Side-chain replacements in a minibinder for fructose PTS transporter subunit IIA

The target is fructose PTS transporter subunit IIA from the Terrabacteria group.

Target sequence: MSGFVKADNVFVNQNAASRNDVLRFIADKAQEAGVTDNADAVYNAFLAREEMGETGMTDGFAVPHAKDAAIKDAAVFVFKNSTPLEWPSFDEKPVDVAIALLVPDGEAGTTHIKLLSKTAVLLMRDEFKSLLRGSNDQEVIAQAINEGISEE

Starting binder sequence: NYFRKKIVEYLKKEIEEIRRKIKEYVRKYPIGAELKMGAPVAYNFLVYYLDEMQKNIDDEKVFKKLYEMYLKVKKMLDEILKKLEEANQ

Here is the predicted structure of the unmutated complex.
């Protein structure tokens, strides 16, 4: 199975000041990684999704996501902030770990739905959440997500 | 197109009720993290499918496929919410 999450797309020990700073950072990194040629479009797609309802889950985790024509390939970015951030969430707790999903507009619905589903299943597992929260090793985090996204 | 618009209007109201219910349950019930995470995740899929249904309101075949997916996620969410209620009893 391919390494869908790249270690270079895992950002640990960050010092963002707000949810929107996190989303801007990820959009800019998506452009640097070649996932998009238009970071502004990705950022605006993130914000548009945030307006539809909470992307903060529970226990300090969030799954922000963007679907836009400017996104060339589906991608997953992980962002760990050193301090929890105000982020609309279902348990009203601040968020310090975001798993961001970027999805092309013209991609078949089944592919990105499977990615969203597999990410969701991982976030339901206490051992996965503990690893993701407790590790600052980009390779360990990327491998854990990639293993969980592989179907089996 | 008229019926598809009515479906979207209904689902918008349904999603808002679901959002409120999930927040209430997550705040109120001392339940395991697995159940607390599952409902918010399912809600995010419902939001996604509804938005896609709106964007494809004029494409009956695509709209119906998205609606089928919405209903599958809704059934899963209903099962999760039932378990949350049972854990409180």
């Amino acid at each position: 199975m391919s390494g869908f999450v790249k270690a270079d797309n895992v950002f640990v020990n960050q010092n963002a000041a707000s949810r929107n700073d996190v989303l801007r950072f990820i959009a800019d990194k998506a452009q640097e990684a070649g996932v998009t040629d238009n970071a502004d479009a990705v950022y605006n797609a993130f914000l548009a999704r945030e307006e539809m309802g909470e992307t903060g889950m529970t226990d300090g985790f969030a799954v922000p996501h963007a679907k836009d024509a400017a996104i060339k390939d589906a991608a997953v970015f992980v962002f760990k902030n050193s301090t929890p951030l105000e982020w609309p969430s279902f348990d009203e707790k601040p968020v310090d770990v975001a798993i961001a999903l970027l999805v092309p507009d013209g991609e078949a619905g089944t592919t990105h739905i499977k990615l969203l589903s597999k990410t969701a299943v991982l976030l339901m597992r206490d051992e996965f959440k503990s690893l993701l929260r407790g590790s600052n090793d980009q390779e360990v985090i990327a491998q854990a997500i990639n293993e969980g996204i592989s179907e089996e | 197109n008229y019926f598809r618009k009515k479906i979207v209007e209904y689902l918008k109201k349904e999603i808002e009720e679901i959002r409120r219910k999930i927040k209430e349950y997550v705040r109120k019930y001392p339940i395991g993290a697995e159940l607390k995470m599952g409902a918010p995740v399912a809600y995010n899929f419902l939001v996604y499918y509804l938005d896609e249904m709106q964007k494809n309101i004029d494409d009956e075949k695509v709209f119906k496929k998205l609606y089928e997916m919405y209903l599958k996620v809704k059934k899963m969410l209903d099962e999760i919410l039932k378990k949350l209620e049972e854990a409180n009893q």

None of these binders has been made or assayed; all structures and binding effects are predictions.

The first variant makes the replacement I22F in helix 1 of the binder, where Ile22 rests against the target's Phe90. Predicted binding is weaker than for the starting design. The new ring still meets Phe90, but the binder's Arg19 loses its contact with that residue, which suggests that the added bulk disturbs the packing nearby. The starting design remains the template, the best design so far and the basis of the next variant.

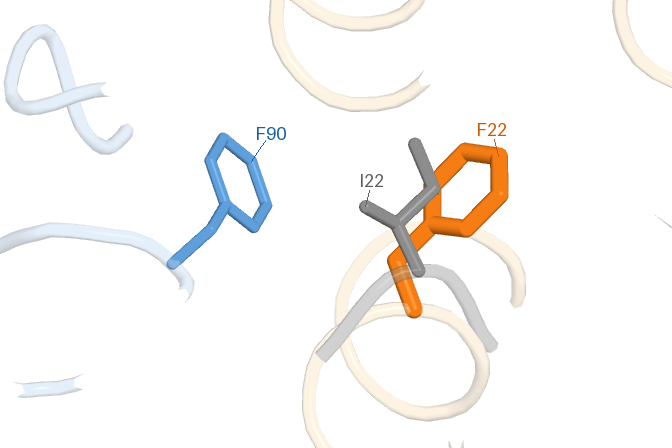
I22F beside the target's Phe90, with the old side chain in gray, the new one in orange and target residues in blue. In every panel, a dashed line is a polar contact in that particular model; the text counts only contacts that most of the models share.

In helix 2, F45M replaces a phenylalanine that lies on the target's Leu116 and Ser117. The change is predicted to boost binding. Methionine keeps both partners and also reaches the target's Ile113, probably because a flexible chain follows this helical surface better than a rigid ring does. Met45 becomes part of the template.

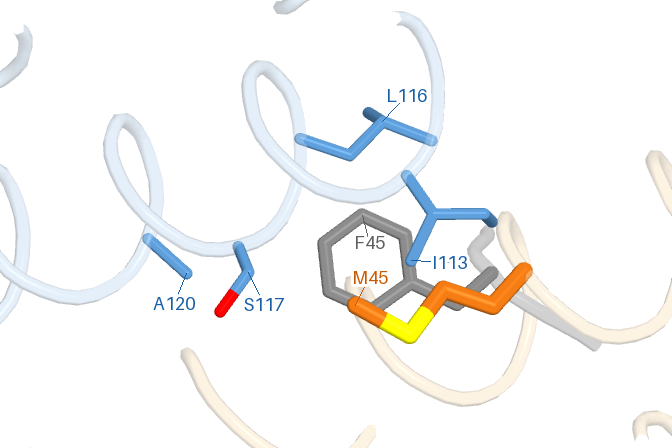
F45M with the target's Ile113, Leu116, Ser117 and Ala120.

M37S shortens a binder side chain that touches the target's Met57, Leu123 and Met124. Predicted binding is essentially unchanged. Serine gives up those contacts, but it touches the target's Ala120 and hydrogen-bonds to its backbone, while the binder's Lys36 gains a salt bridge to the target's Asp126. The polar gains may offset the lost hydrophobic packing. The template keeps Met37.

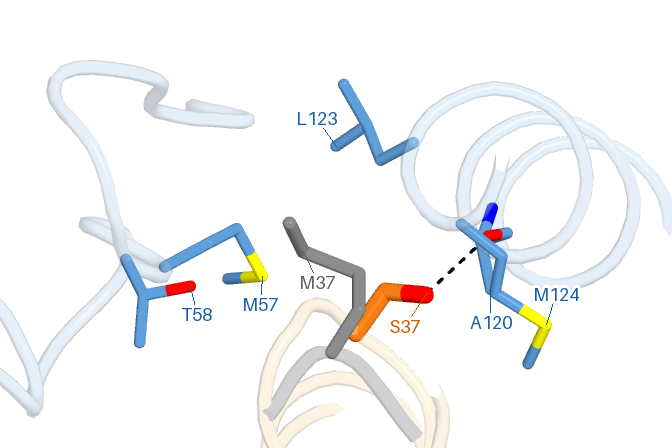
M37S with the target's Met57, Thr58, Ala120, Leu123 and Met124.

The binder's Val41 sits against the target's Leu116 and Ala120, and V41F puts an aromatic ring in its place. This variant comes out ahead in the prediction. Phenylalanine retains both contacts and extends to Met57, Val63, Thr119 and Leu123 of the target. It appears to fill a largely hydrophobic hollow that valine only partly occupies. Phe41 joins Met45 in the template.

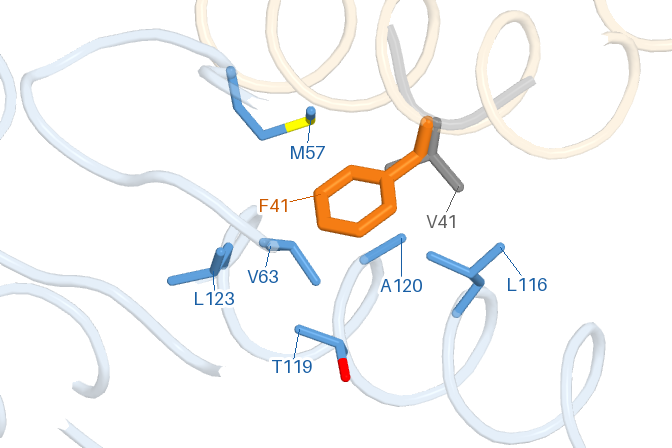
V41F among the target's Met57, Val63, Leu116, Thr119, Ala120 and Leu123.

E52R reverses the charge of a binder glutamate that forms a salt bridge with the target's Lys67. The replacement is expected to hurt binding. Arginine finds a salt bridge of its own, with the target's Asp105, but it also lies against Lys67. Repulsion between the two positive groups, added to the loss of the original pair, probably outweighs the new attraction. Glu52 stays.

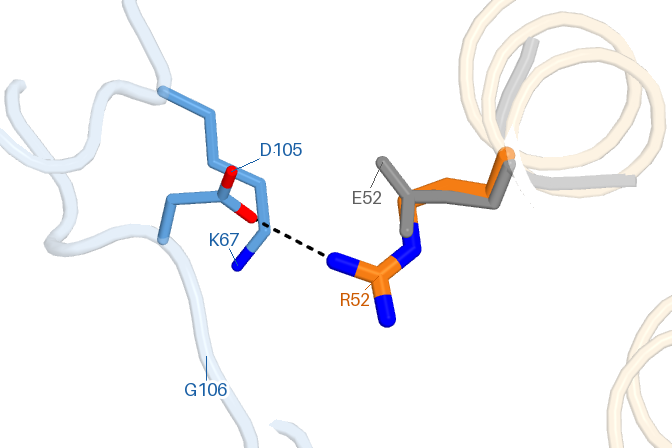
E52R near the target's Lys67, Asp105 and Gly106.

Back in helix 1, R19K alters an arginine that touches the target's Phe90 and forms a salt bridge with its Glu54. The variant comes out level with the template in the prediction. Lysine reproduces both the packing and the salt bridge, so either long, positive side chain seems to serve. The template retains Arg19.

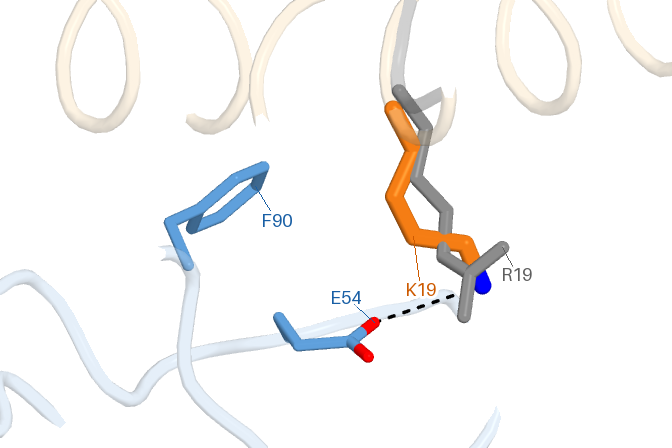
R19K with the target's Glu54 and Phe90.

M45S puts a small polar residue where the template's methionine spans the target's Ile113, Leu116 and Ser117. It is predicted to diminish binding. Serine only grazes Ile113, and the binder's Asn44 loses a hydrogen bond to the backbone of the target's Glu54. Position 45 seems to need enough nonpolar length to cover this stretch of target helix, and methionine is kept.

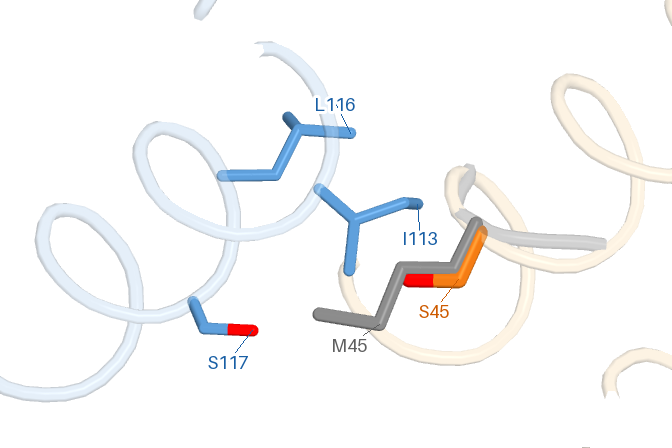
M45S facing the target's Ile113, Leu116 and Ser117.

The binder's Lys23 lies against the target's Phe90 and Glu54, pairing its charge with the latter. K23G removes the side chain altogether, and the variant falls behind in the prediction. Glycine makes only marginal contact with Phe90, and the salt bridge is gone. The binder's Val26 picks up contacts with the target's Thr58 and Phe90, and the binder's Arg27 hydrogen-bonds to the Phe90 backbone, apparently without making up the loss. Glycine may also destabilize the helix. Lys23 is retained.

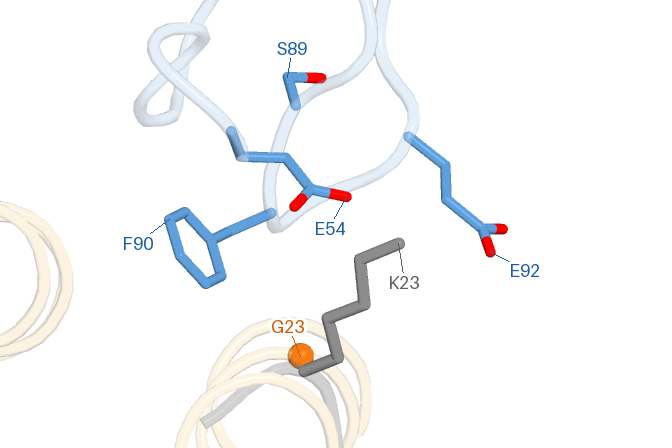
K23G with the target's Glu54, Ser89, Phe90 and Glu92.

Y48D exchanges a binder tyrosine resting on the target's His112 and Ile113 for a short acidic residue. Predicted binding stays about the same. Aspartate still touches both, and adds a salt bridge to the target's Arg49 and a hydrogen bond to its His65. Meanwhile the binder's Tyr43 loses a hydrogen bond to the backbone of the target's Met52, and the binder's Asn44 loses contact with His65. Gains and losses plausibly cancel, and Tyr48 remains.

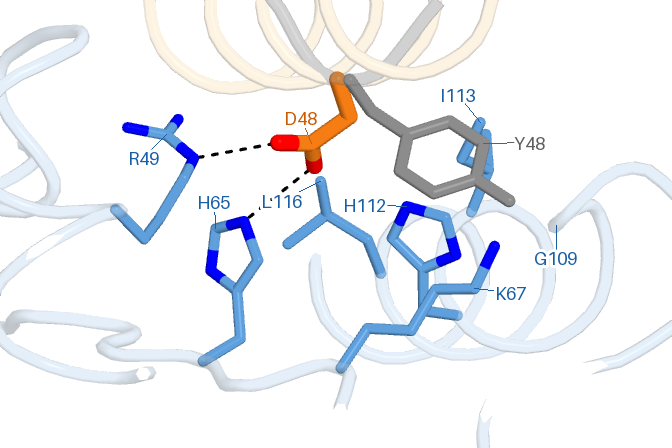
Y48D among target residues including Arg49, His65, His112 and Ile113.

The next variant combines I22F with G38I. In the template, Ile22 contacts the target's Phe90, and Gly38 just brushes the target's Met124. Predicted binding is much weaker. Phe22 still meets Phe90, Ile38 presses on Met124, and the binder's Lys36 and Tyr48 gain a salt bridge to the target's Asp59 and a contact with its Lys67, respectively. These contacts do not explain the decline. Either larger side chain could cause crowding, but this variant cannot separate them, and neither is carried forward.

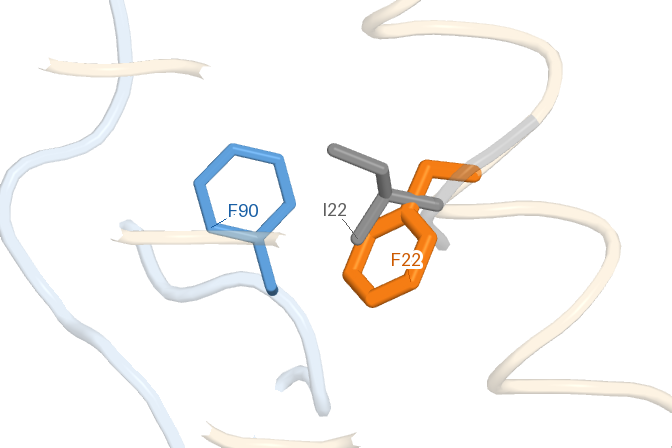
I22F, from the variant that also carries G38I, beside the target's Phe90.

Y49R replaces the binder's Tyr49, whose side chain lies on the target's Ile113. The change is predicted to diminish binding sharply. Arginine keeps that contact and adds a hydrogen bond to the backbone of the target's Ala108, so the contacts alone give no reason for the loss. One possibility is that an aromatic ring covers the nonpolar isoleucine better than a flexible, charged chain can. The template keeps its tyrosine.

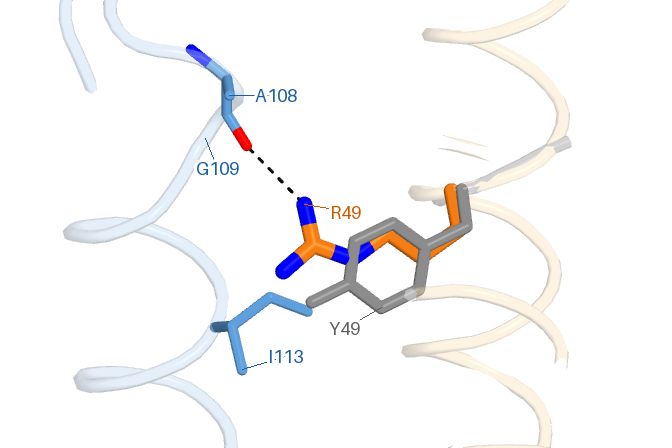
Y49R with the target's Ala108, Gly109 and Ile113.

I22F is now made alone on the template carrying Phe41 and Met45, again replacing the isoleucine next to the target's Phe90. It comes out far behind in the prediction and is set aside. The Phe90 contact persists, and the binder's Lys36 newly touches the target's Thr58, so a poor fit of the ring can only be inferred. I22F is enough for a large predicted loss, which leaves the effect of G38I in the earlier pair unresolved.

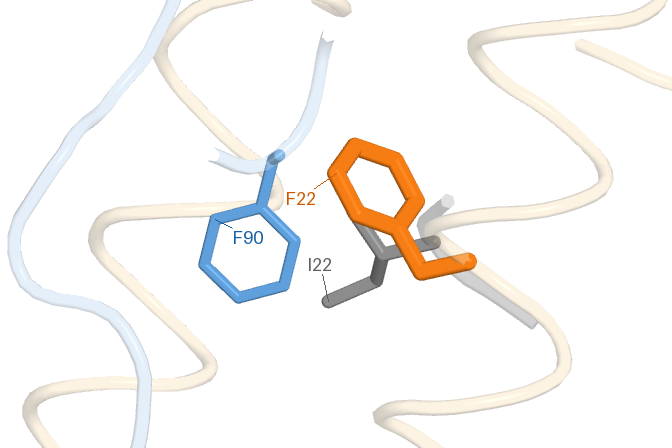
I22F as a single replacement, next to the target's Phe90.

The binder's Asp51 touches the target's Met52, and D51F makes this position large and hydrophobic. The replacement is expected to hurt binding. Phenylalanine reaches no partner beyond Met52. Elsewhere, the binder's Lys55 gains a salt bridge to the target's Asp105, while the binder's Pro40 loses contact with the target's Met57. The ring may shift the way helix 2 sits without burying much more surface. Asp51 is kept.

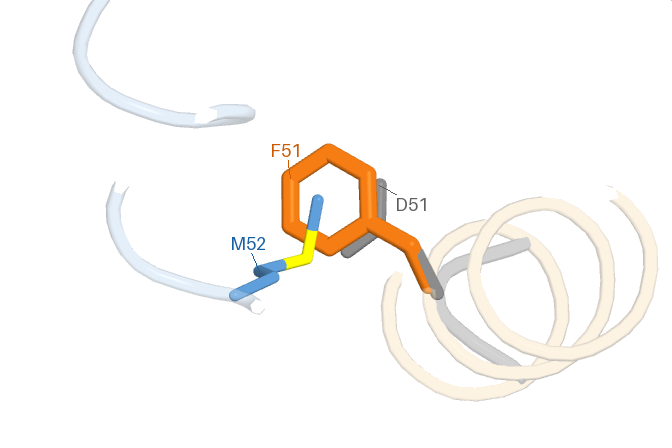
D51F beside the target's Met52.

M45L and V47I are made together. The template's Met45 covers the target's Ile113, Leu116 and Ser117, and its Val47 meets the target's Arg49 and Met52. The pair makes no appreciable difference to predicted binding. Leu45 holds Ile113 and Leu116 but not Ser117, Ile47 keeps the partners of valine, and the binder's Tyr43 loses its hydrogen bond to the Met52 backbone. Similar aliphatic side chains seem to be tolerated, although opposing effects could be hidden. The template is unchanged.

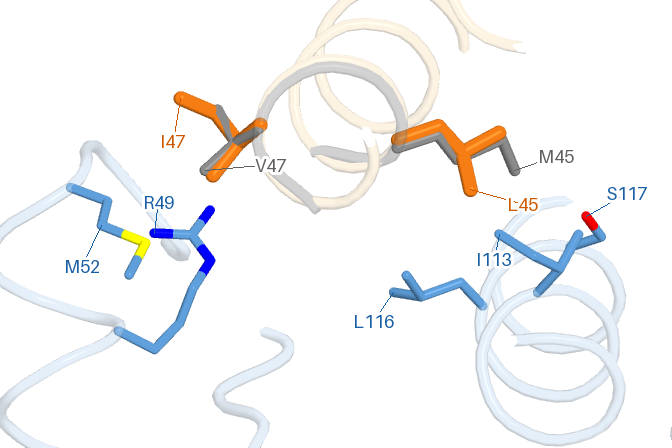
M45L and V47I with the target's Arg49, Met52, Ile113, Leu116 and Ser117.

Another pairing joins R19K to G38A. The binder's Arg19 engages the target's Glu54 and Phe90, whereas its Gly38 scarcely reaches the target's Met124. Predicted binding is stronger. Lys19 preserves the contacts of arginine and Ala38 settles against Met124, although the hydrogen bond from the binder's Tyr43 to the target's Met52 backbone is lost. Since R19K alone is neutral on this template, G38A is the likelier source of the gain: a methyl group adds nonpolar contact, and alanine favors a helix more than glycine does. Both replacements enter the template.

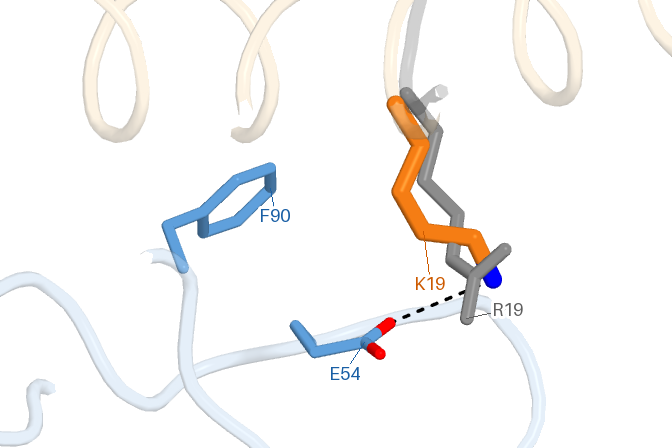
R19K, from the variant that also carries G38A, with the target's Glu54 and Phe90.

P40L replaces a binder proline that touches Met57 and Phe90, both in loops of the target. It is expected to hurt binding severely. Leucine meets the same residues, but the binder's Phe41 loses the target's Met57 and Val63, and the binder's Ala38 parts from the target's Met124. New contacts form from the binder's Met37 and Phe41 to the target's Ala120 and Ser117, respectively. The longer side chain probably pushes helix 2 out of its close fit. Pro40 stays.

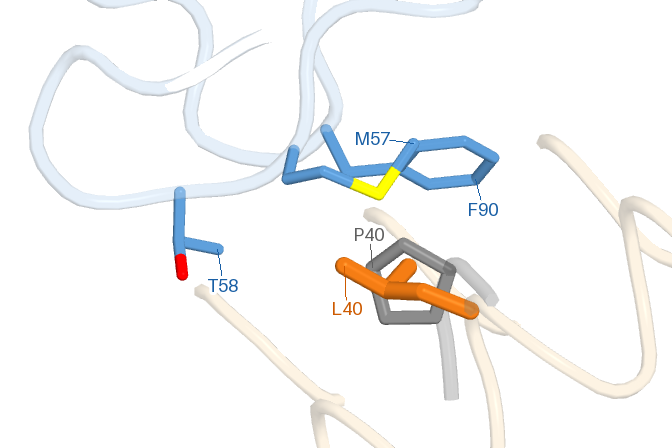
P40L with the target's Met57, Thr58 and Phe90.

The best design of the series carries R19K, G38A, V41F and F45M. Its predicted binding is much stronger than that of the starting design, and its interface is modelled with confidence.

Final binder sequence: NYFRKKIVEYLKKEIEEIKRKIKEYVRKYPIGAELKMAAPFAYNMLVYYLDEMQKNIDDEKVFKKLYEMYLKVKKMLDEILKKLEEANQ

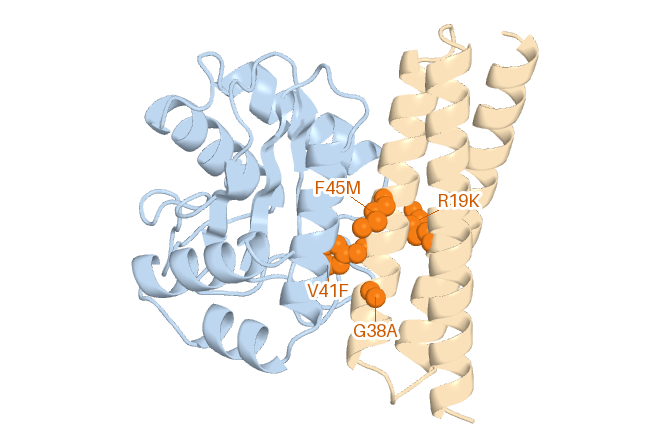
The final complex, with the target in pale blue, the binder in pale orange and the side chains that differ from the start as orange spheres.

Against this target, the predictions favor a closely fitted hydrophobic face on binder helix 2. Phenylalanine suits position 41, reaching from the target's Met57 and Val63 to its Leu116 and Leu123. At position 45, methionine is preferred to phenylalanine or serine, and leucine appears acceptable, at least alongside Ile47. Alanine seems to suit position 38, while proline at 40 and tyrosine at 49 are worth keeping. Positions 37 and 48 are more permissive, accepting serine and aspartate, respectively, with new polar contacts.

Around that face, the predictions favor complementary charges: long, positive side chains at binder positions 19 and 23 for the target's Glu54, and glutamate at binder position 52 for the target's Lys67. Isoleucine at 22 is the preferred partner for the target's Phe90. The binder replacements to avoid are phenylalanine at 22 or 51, leucine at 40, glycine at 23 and arginine at 49 or 52. Added bulk is expected to help only where the target appears to have room for it.